# Binding the exposed sheet edge of an acylphosphatase

The edge of a β-sheet poses a twofold chemical problem. Its free backbone amides and carbonyls need hydrogen-bond partners in the correct register, while the side chains around them present a patchwork of nonpolar and charged surfaces. A series of variants of an 86-residue minibinder met this problem on an acylphosphatase from Bacteroidota. All structures and binding outcomes here were computed, and none was measured experimentally.

Target sequence: MPVKSIFLVIAGRVQGVGYRYFAQHKAVELNLSGWVKNTPDGKVEIEATGEPENLNVFVGWMKIGPARAIIKTFAVSEITPTRTFTNFTIR

Starting binder sequence: MTKKDEELLREFGKDPEAFFSFFFPDTKDKEKAKATLYIYDKNGKLKGAIKIKNVVKFIKKVKRDFSGLSKAFLEFLKDIERILER

Predicted structure:
Amino acid sequence: MPVKSIFLVIAGRVQGVGYRYFAQHKAVELNLSGWVKNTPDGKVEIEATGEPENLNVFVGWMKIGPARAIIKTFAVSEITPTRTFTNFTIR
Amino acid sequence: MTKKDEELLREFGKDPEAFFSFFFPDTKDKEKAKATLYIYDKNGKLKGAIKIKNVVKFIKKVKRDFSGLSKAFLEFLKDIERILER
């Protein structure tokens, strides 16, 4: 299966709760590349690339988040990747 | 949008405790982008899904025709617009 890329915007109580670490850990487990960051307006953004089945599992985990997270809104889209990534970083 | 869709938005778009999930299957052609909006109550129960044939037109219609939308829902619409502009 060809790889695909997704972009996520997550809002709610999602900063300061371990969300970025949770995302990085799951991305590594699922062999995904890309990044996760906190935004100045209190949200989390993710770009992830990998096998479609692994991306589906990743999205499922991101909808749950770490135990302290409260997710109010969750937007996901398929994208053309901004560039090739070799790892999954916290920005 | 159907009348059922409008009723869902009038009820839950104003509700600060509602949750929203939005799935874009493809944004390569932004003028024809389709999506599904999932609406959940405060307990996480799915209350409905709105199939959006044109995301740009949907956002314009909601901004034009609906009042009293919660801060969370208005911020969510801004996030969808940001995704379209990537």

In the starting model, the binder's first strand paired with the target's edge through backbone hydrogen bonds to Lys72, Phe74 and Val76. The binder's third helix lay across the adjoining sheet, meeting target Phe7, Val9, Thr73 and Ala75 as well as charged residues such as Asp41 and Lys43. Each trial applied one or more substitutions to the running best, initially this starting design.

## The paired strand and the helix beside it

Trial 1 made p.Ser21Val in the binder's strand, where serine only grazed target Lys63 and Phe74. Relative to the running best, the substitution made the predicted interaction stronger, and it was kept. Val21 packed against target Phe74, as binder Phe76 now did too. Valine favors strand geometry and probably offered the aromatic ring a better nonpolar partner.

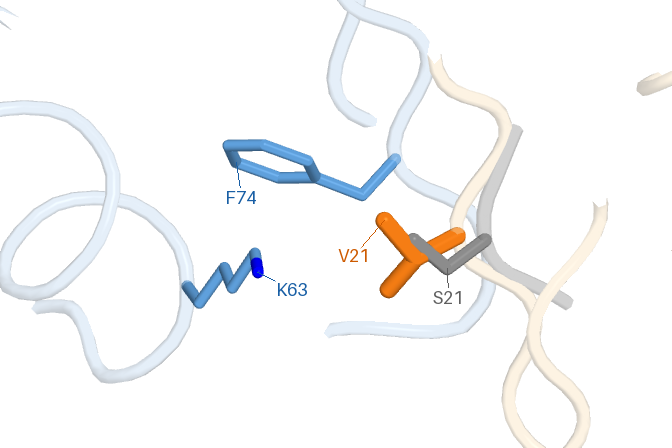
The p.Ser21Val site, with the old side chain in gray, the new one in orange, and target Lys63 and Phe74 in blue. Here and below, any dashes link polar atoms that lie close in one sampled model; only those that persist from model to model count as bonds in the text.

Trial 2 introduced p.Phe76Val in the third helix, whose phenylalanine rested on target Thr73, Phe74 and Ala75. The binding prediction was a large loss, and Phe76 stayed. The variant could not be placed reliably on the target. Valine may have been too short to reach from helix to sheet.

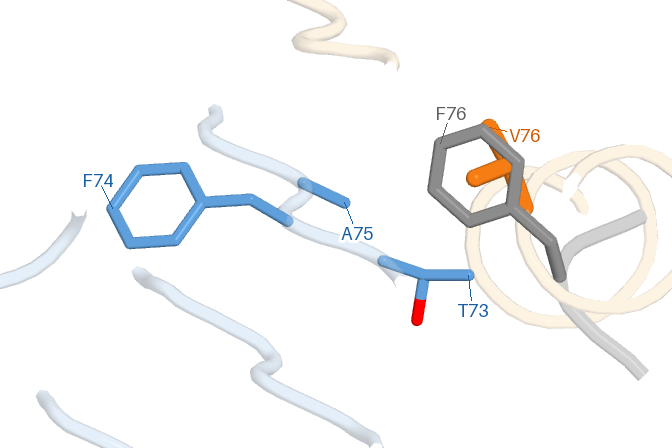
Binder substitution p.Phe76Val beside target Thr73, Phe74 and Ala75.

Trial 3 made p.Phe24Ile at a strand residue that formed backbone hydrogen bonds with target Val76 and Glu78 and lay against Ser77. Modelled engagement of the target intensified, and the variant became the running best. Isoleucine made the same contacts, so these did not explain the gain. Its β-branched shape may have steadied the strand while retaining enough bulk for packing.

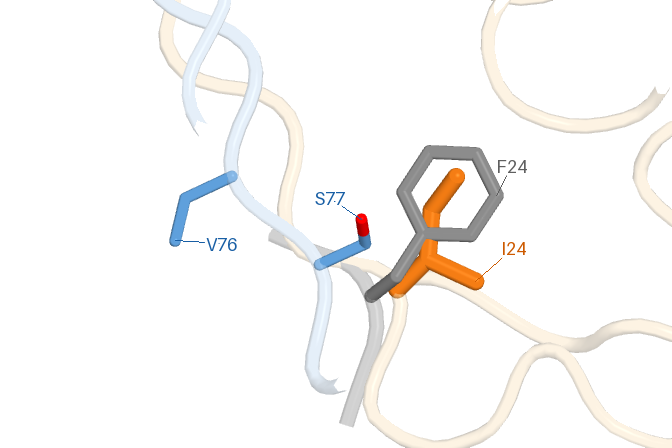
Binder substitution p.Phe24Ile beside target Val76 and Ser77.

Trial 4 changed that isoleucine, still paired with target Val76 and Glu78 and touching Ser77, through p.Ile24Tyr. The substitution was expected to make binding much weaker and was discarded. No dependable bound arrangement emerged. Since phenylalanine had been accommodated here, the added hydroxyl may have been harder to house than the ring alone.

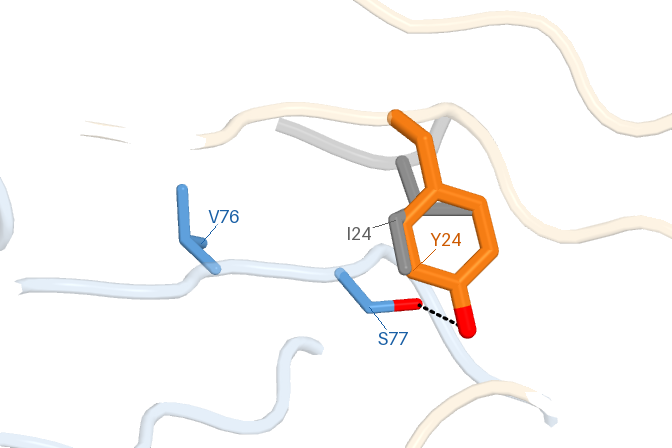
Target Val76 and Ser77 near the binder's p.Ile24Tyr site.

Trial 5 combined p.Phe23Asp in the strand with p.Thr27Glu and p.Glu31Lys in the following loop. Phe23 had leaned on target Val76, Thr27 had hydrogen-bonded to the backbone of target Glu78, and Glu31 had no lasting target contact. The combination greatly weakened predicted affinity and was dropped. Asp23 still touched target Val76, Glu27 traded the hydrogen bond for packing on target Ile79, and Lys31 found no steady partner. The lost bond or the added acids near target Glu78 might have been costly, but their effects could not be separated.

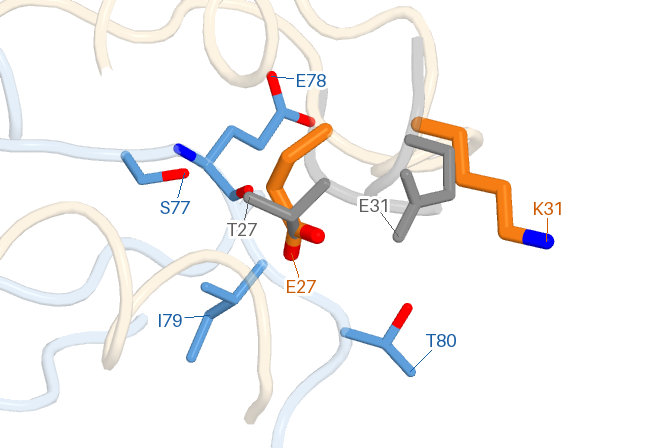
Binder substitutions p.Thr27Glu and p.Glu31Lys with target Ser77, Glu78, Ile79 and Thr80.

Trial 6 placed p.Phe22Ile in the middle of the strand, where phenylalanine shared backbone hydrogen bonds with target Phe74 and Val76 and covered Ala75. Relative to the running best, the computed interaction became much stronger, and Ile22 was carried forward. Its partners were unchanged, leaving the cause uncertain. A compact, strand-favoring side chain may have supported the same pairing with less strain.

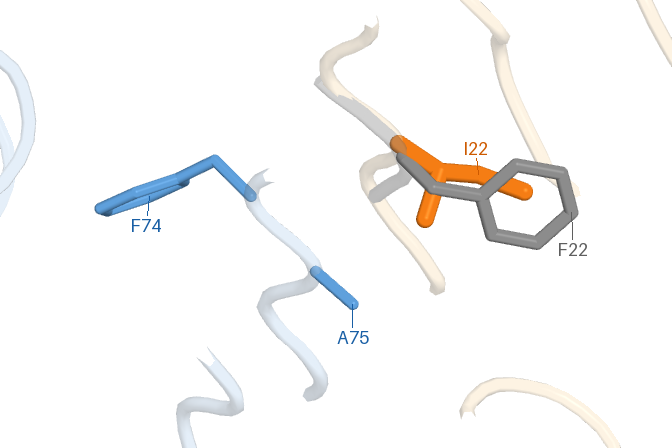
Binder substitution p.Phe22Ile beside target Phe74 and Ala75.

## The flanks of the strand

Trial 7 joined p.Ala18Val, p.Phe23Ile and p.Phe76Asn. Loop residue Ala18 had brushed target Lys72, strand residue Phe23 had contacted target Val76, and helix residue Phe76 had rested on target Thr73. Predicted engagement waned sharply, so none of the changes was retained. The model gave no trustworthy complex. Losing the ring at binder position 76 was a plausible cause, given trial 2, although the other substitutions could have contributed.

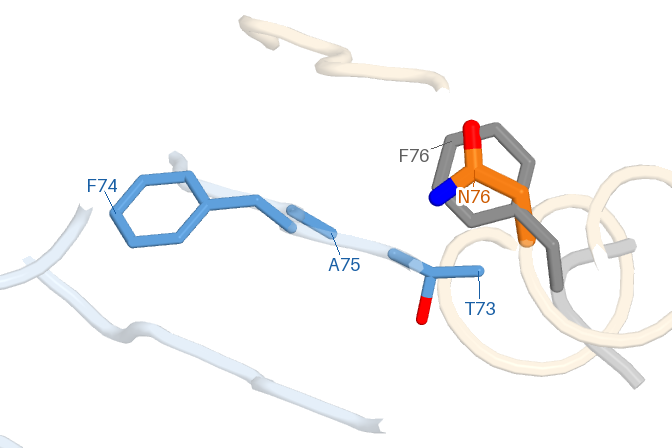
Binder substitution p.Phe76Asn with target Thr73, Phe74 and Ala75.

Trial 8 paired p.Phe19Trp with p.Glu75Gln. At the start of the strand, Phe19 had packed against target Ile71 and Lys72; in the helix, Glu75 had formed a salt bridge with target Lys43 while lying near the like-charged Asp41. Adding the pair was predicted to make binding weaker, and it was set aside. Trp19 kept only the Lys72 contact, Gln75 touched Lys43 without a charge pair, and binder Arg82 switched from target Asp41 to Glu45. Neutralizing Glu75 may have sacrificed more attraction than it relieved repulsion, but neither substitution was tested alone.

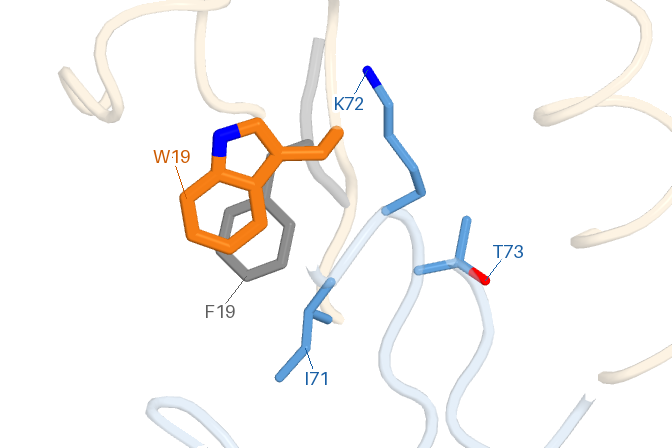
Target Ile71, Lys72 and Thr73 around the binder's p.Phe19Trp site.

Trial 9 combined p.Phe23Thr, at the strand contact with target Val76, and p.Pro25Glu, at a loop residue that scarcely reached target Glu78. The pair left predicted affinity about as it was, and the running best stood. Thr23 maintained the Val76 contact, while Glu25 had no persistent partner. An aromatic ring therefore seemed dispensable at binder position 23, at least in this combination.

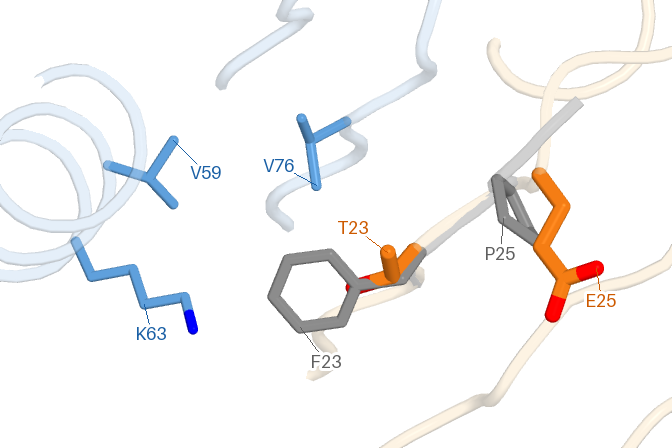
Binder substitutions p.Phe23Thr and p.Pro25Glu with target Val59, Lys63 and Val76.

Trial 10 made p.Ile24Val, shortening the strand residue that paired with target Val76 and Glu78 and packed against Ser77. The computed result was a large loss of binding, and isoleucine remained. Val24 kept its backbone pairing with Val76 but lost the other contacts. Elsewhere, binder Arg82 gained a salt bridge to target Glu45, and binder Ile83 reached target Val76. Because valine is also β-branched, branching alone appeared insufficient; isoleucine's extra carbon probably helped seat this end of the strand.

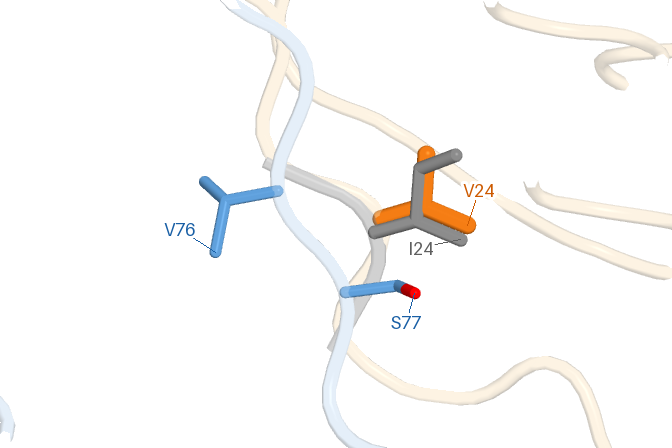
Binder substitution p.Ile24Val beside target Val76 and Ser77.

## The helix on the face of the sheet

Trial 11 coupled p.Phe19Leu with p.Asp79Lys. Phe19 had touched target Ile71 and Lys72, while helix residue Asp79 had packed against target Val9 and Lys43, forming a salt bridge with that lysine close to target Asp41. Modelled engagement fell steeply, and the pair was rejected. The binder's placement was too uncertain to assign new contacts. Putting a positive charge beside target Lys43 plausibly turned attraction into repulsion, though the leucine's share remained unknown.

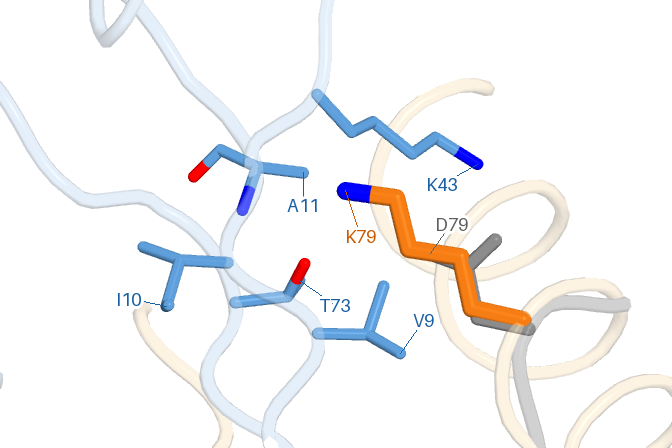
The p.Asp79Lys site, with the variant laid onto the earlier design's pose, beside target Val9, Ile10, Ala11, Lys43 and Thr73.

Trial 12 introduced p.Ile83Thr late in the helix, where isoleucine covered target Phe7 and Val9. The substitution was expected to make binding much weaker and was not kept. Thr83 reached only Phe7, although binder Thr27 gained backbone pairing with target Glu78. A smaller side chain bearing a hydroxyl was probably a poor cover for this hydrophobic patch.

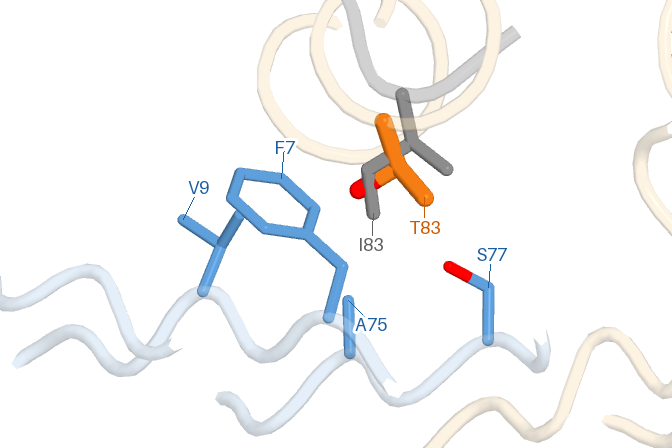
Binder substitution p.Ile83Thr with target Phe7, Val9, Ala75 and Ser77.

Trial 13 made p.Arg86Lys at the binder's C-terminus, where arginine lay against target Phe7 and formed a salt bridge with Glu47. The substitution weakened predicted affinity, so arginine stayed. Lys86 preserved the packing but lost the bridge, and binder Arg82 moved from target Asp41 to Glu45. Positive charge alone seemed inadequate: arginine's longer reach and broad guanidinium group may have let it meet ring and carboxylate together.

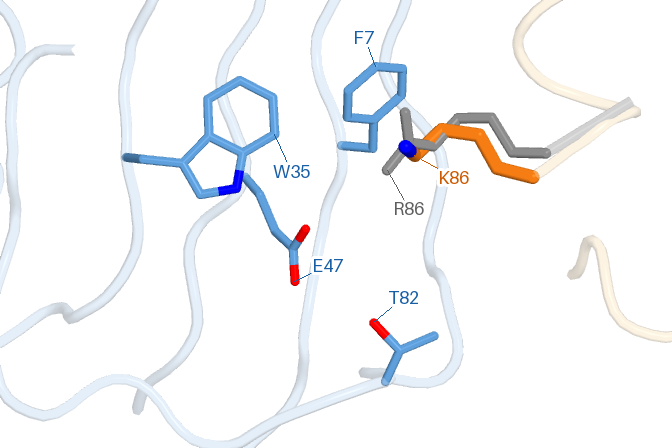
Target Phe7, Trp35, Glu47 and Thr82 around the binder's p.Arg86Lys site.

## The strand ends and the polar rim

Trial 14 combined p.Pro25Gly in the loop with p.Ala72Asp in the helix. The proline had lightly touched target Glu78, and the alanine target Thr73. Relative to the running best, the predicted interaction grew stronger, and both substitutions were adopted. Gly25 skimmed target Ser77 and Glu78, binder Asp72 packed against target Lys72, and binder Glu17 gained a backbone hydrogen bond to that lysine. Either charge complementarity or a freer exit from the strand could have helped.

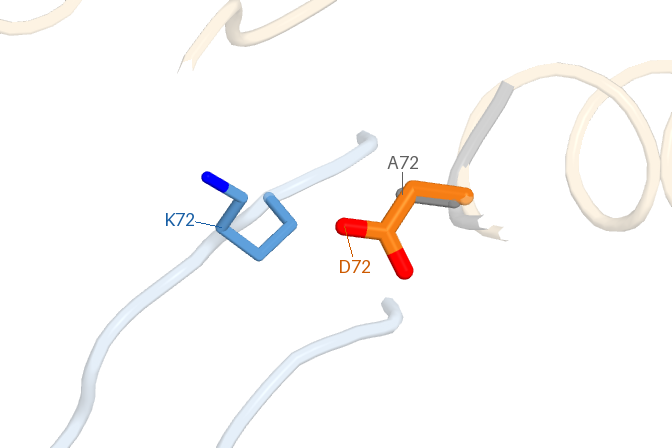
Binder substitution p.Ala72Asp beside target Lys72.

Trial 15 applied p.Ile24Lys to the strand residue paired with target Val76 and Glu78 and resting on Ser77. The binding prediction was a large loss, and the variant was discarded. Lys24 nevertheless kept those contacts and added a hydrogen bond to Ser77. Binder Asp26 and Arg82 gained packing on target Glu78 and Val9, respectively, while binder Ile83 shifted from target Val9 to Ser77. The added contacts may not have repaid the cost of placing a charge in a position suited to nonpolar packing.

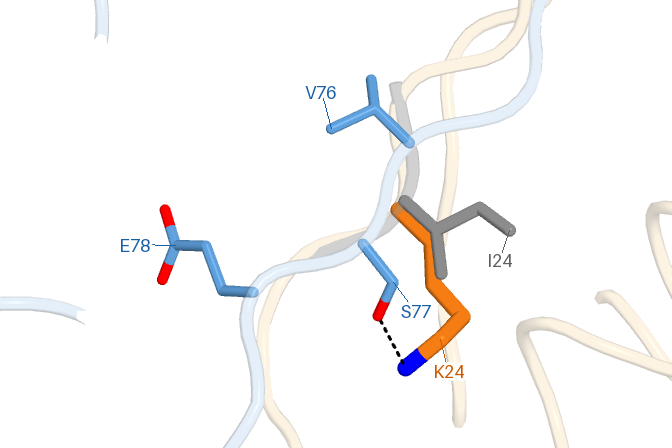
Binder substitution p.Ile24Lys with target Val76, Ser77 and Glu78.

Trial 16 made p.Ile24Ala at the same isoleucine, alongside target Val76, Ser77 and Glu78. Compared with the running best, the modelled interaction was much weaker, and Ile24 again remained. Alanine preserved the local contacts. Farther away, binder Glu17 lost its bond to target Lys72, binder Phe19 left target Ile71, and binder Asp79 moved away from target Asp41. Binder Asp72 gained a salt bridge to target Lys72, and binder Ile83 touched target Ser77. These mixed shifts offered no clear explanation, but a methyl group probably supplied too little bulk and strand preference.

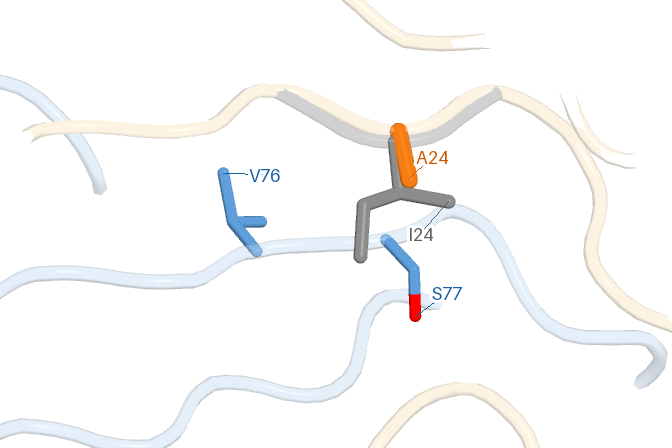
Target Val76 and Ser77 near the binder's p.Ile24Ala site.

Trial 17 brought together p.Phe19Ser, p.Phe23Glu and p.Val56Pro. Phe19 had contacted target Ile71 and Lys72, Phe23 had lain on target Val76, and Val56 in the binder's second helix had no steady target partner. The computed result was a gain in binding, and all three were carried forward. Ser19 touched only Lys72, Glu23 kept the Val76 contact while forming a salt bridge with target Lys63, and Pro56 stayed off the interface. Target Lys72 also gained a salt bridge to binder Asp72 and lost its bond to binder Glu17. The new charge pairs offered a plausible explanation, although no single substitution could be credited.

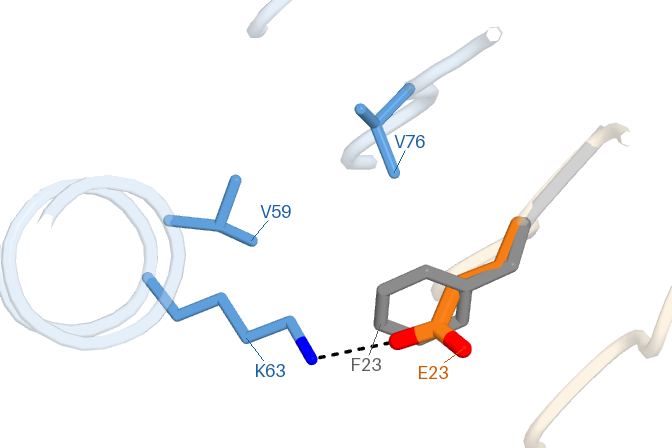
Binder substitution p.Phe23Glu with target Val59, Lys63 and Val76.

Trial 18 introduced p.Asp26Ser at a loop residue in marginal contact with target Glu78. Predicted engagement persisted essentially unchanged, and the running best was retained. Serine's contact was equally faint, suggesting that any repulsion between the two acids had mattered little.

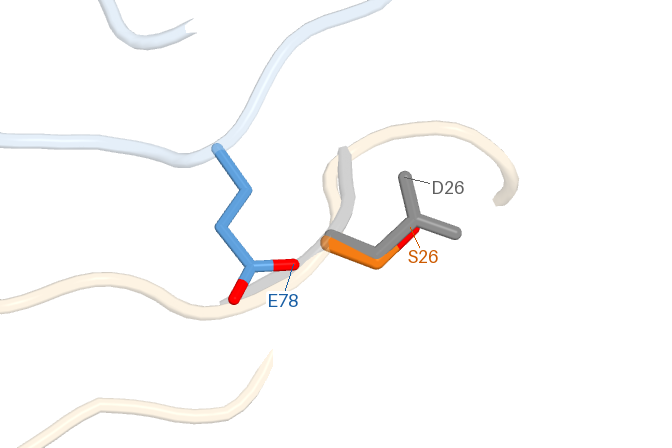
Binder substitution p.Asp26Ser beside target Glu78.

Trial 19 made p.Glu17Ser in the loop before the strand, where glutamate only brushed target Lys72. The substitution was expected to make binding little different and was not adopted. Serine likewise stayed at the margin. The glutamate had probably been too loosely associated with the lysine to contribute much.

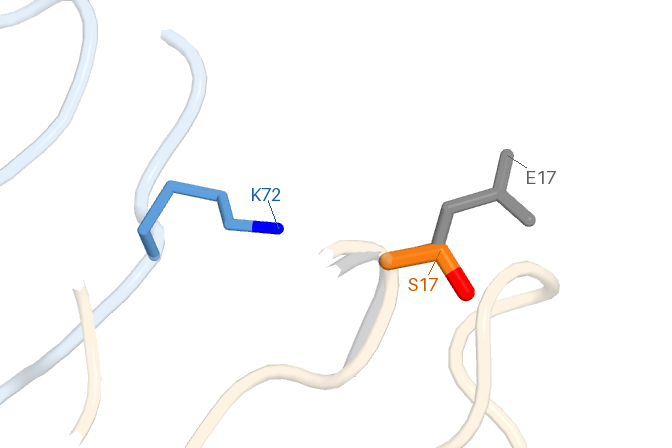
Binder substitution p.Glu17Ser beside target Lys72.

## The assembled interface

The best design overall came from trial 17. It carried p.Phe19Ser, p.Ser21Val, p.Phe22Ile, p.Phe23Glu, p.Phe24Ile, p.Pro25Gly, p.Val56Pro and p.Ala72Asp. Its predicted binding was far better than that of the starting design, and its interface was modelled with confidence.

Final binder sequence: MTKKDEELLREFGKDPEASFVIEIGDTKDKEKAKATLYIYDKNGKLKGAIKIKNVPKFIKKVKRDFSGLSKDFLEFLKDIERILER

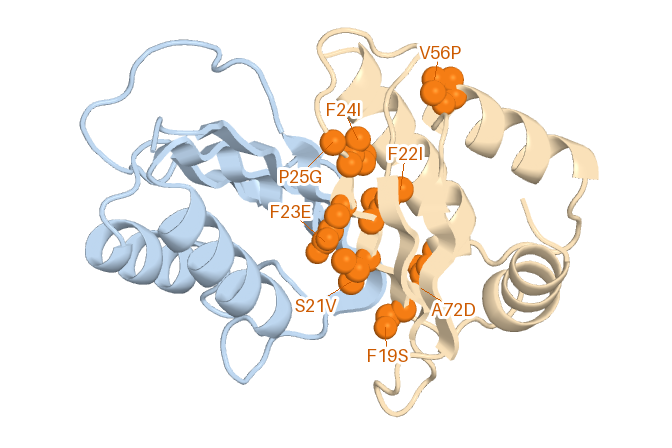
The whole final complex, with the target in pale blue, the binder in pale orange, and side chains that differ from the start as orange spheres.

The predictions favored a binder strand paired with the backbone of target Lys72, Phe74, Val76 and Glu78, carrying β-branched nonpolar residues: valine at binder position 21 and isoleucine at 22 and 24. Position 24 was especially selective. Phenylalanine fared worse than isoleucine there, and tyrosine, valine, lysine and alanine fared far worse.

On the sheet face, the models favored binder Phe76 over target Thr73, binder Ile83 over target Phe7 and Val9, and binder Arg86 reaching target Phe7 and Glu47. Around this core, the preferred design set binder Glu23 against target Lys63, binder Asp72 against target Lys72, and binder Glu75 and Asp79 against target Lys43, although the evidence for these acids came only from combined substitutions. Binder loop positions 17 and 26 accepted serine with little effect.

The changes to avoid, by these predictions, were smaller or more polar side chains at binder positions 76 and 83, lysine in place of the terminal arginine and, less certainly, removal of the acids facing target Lys43.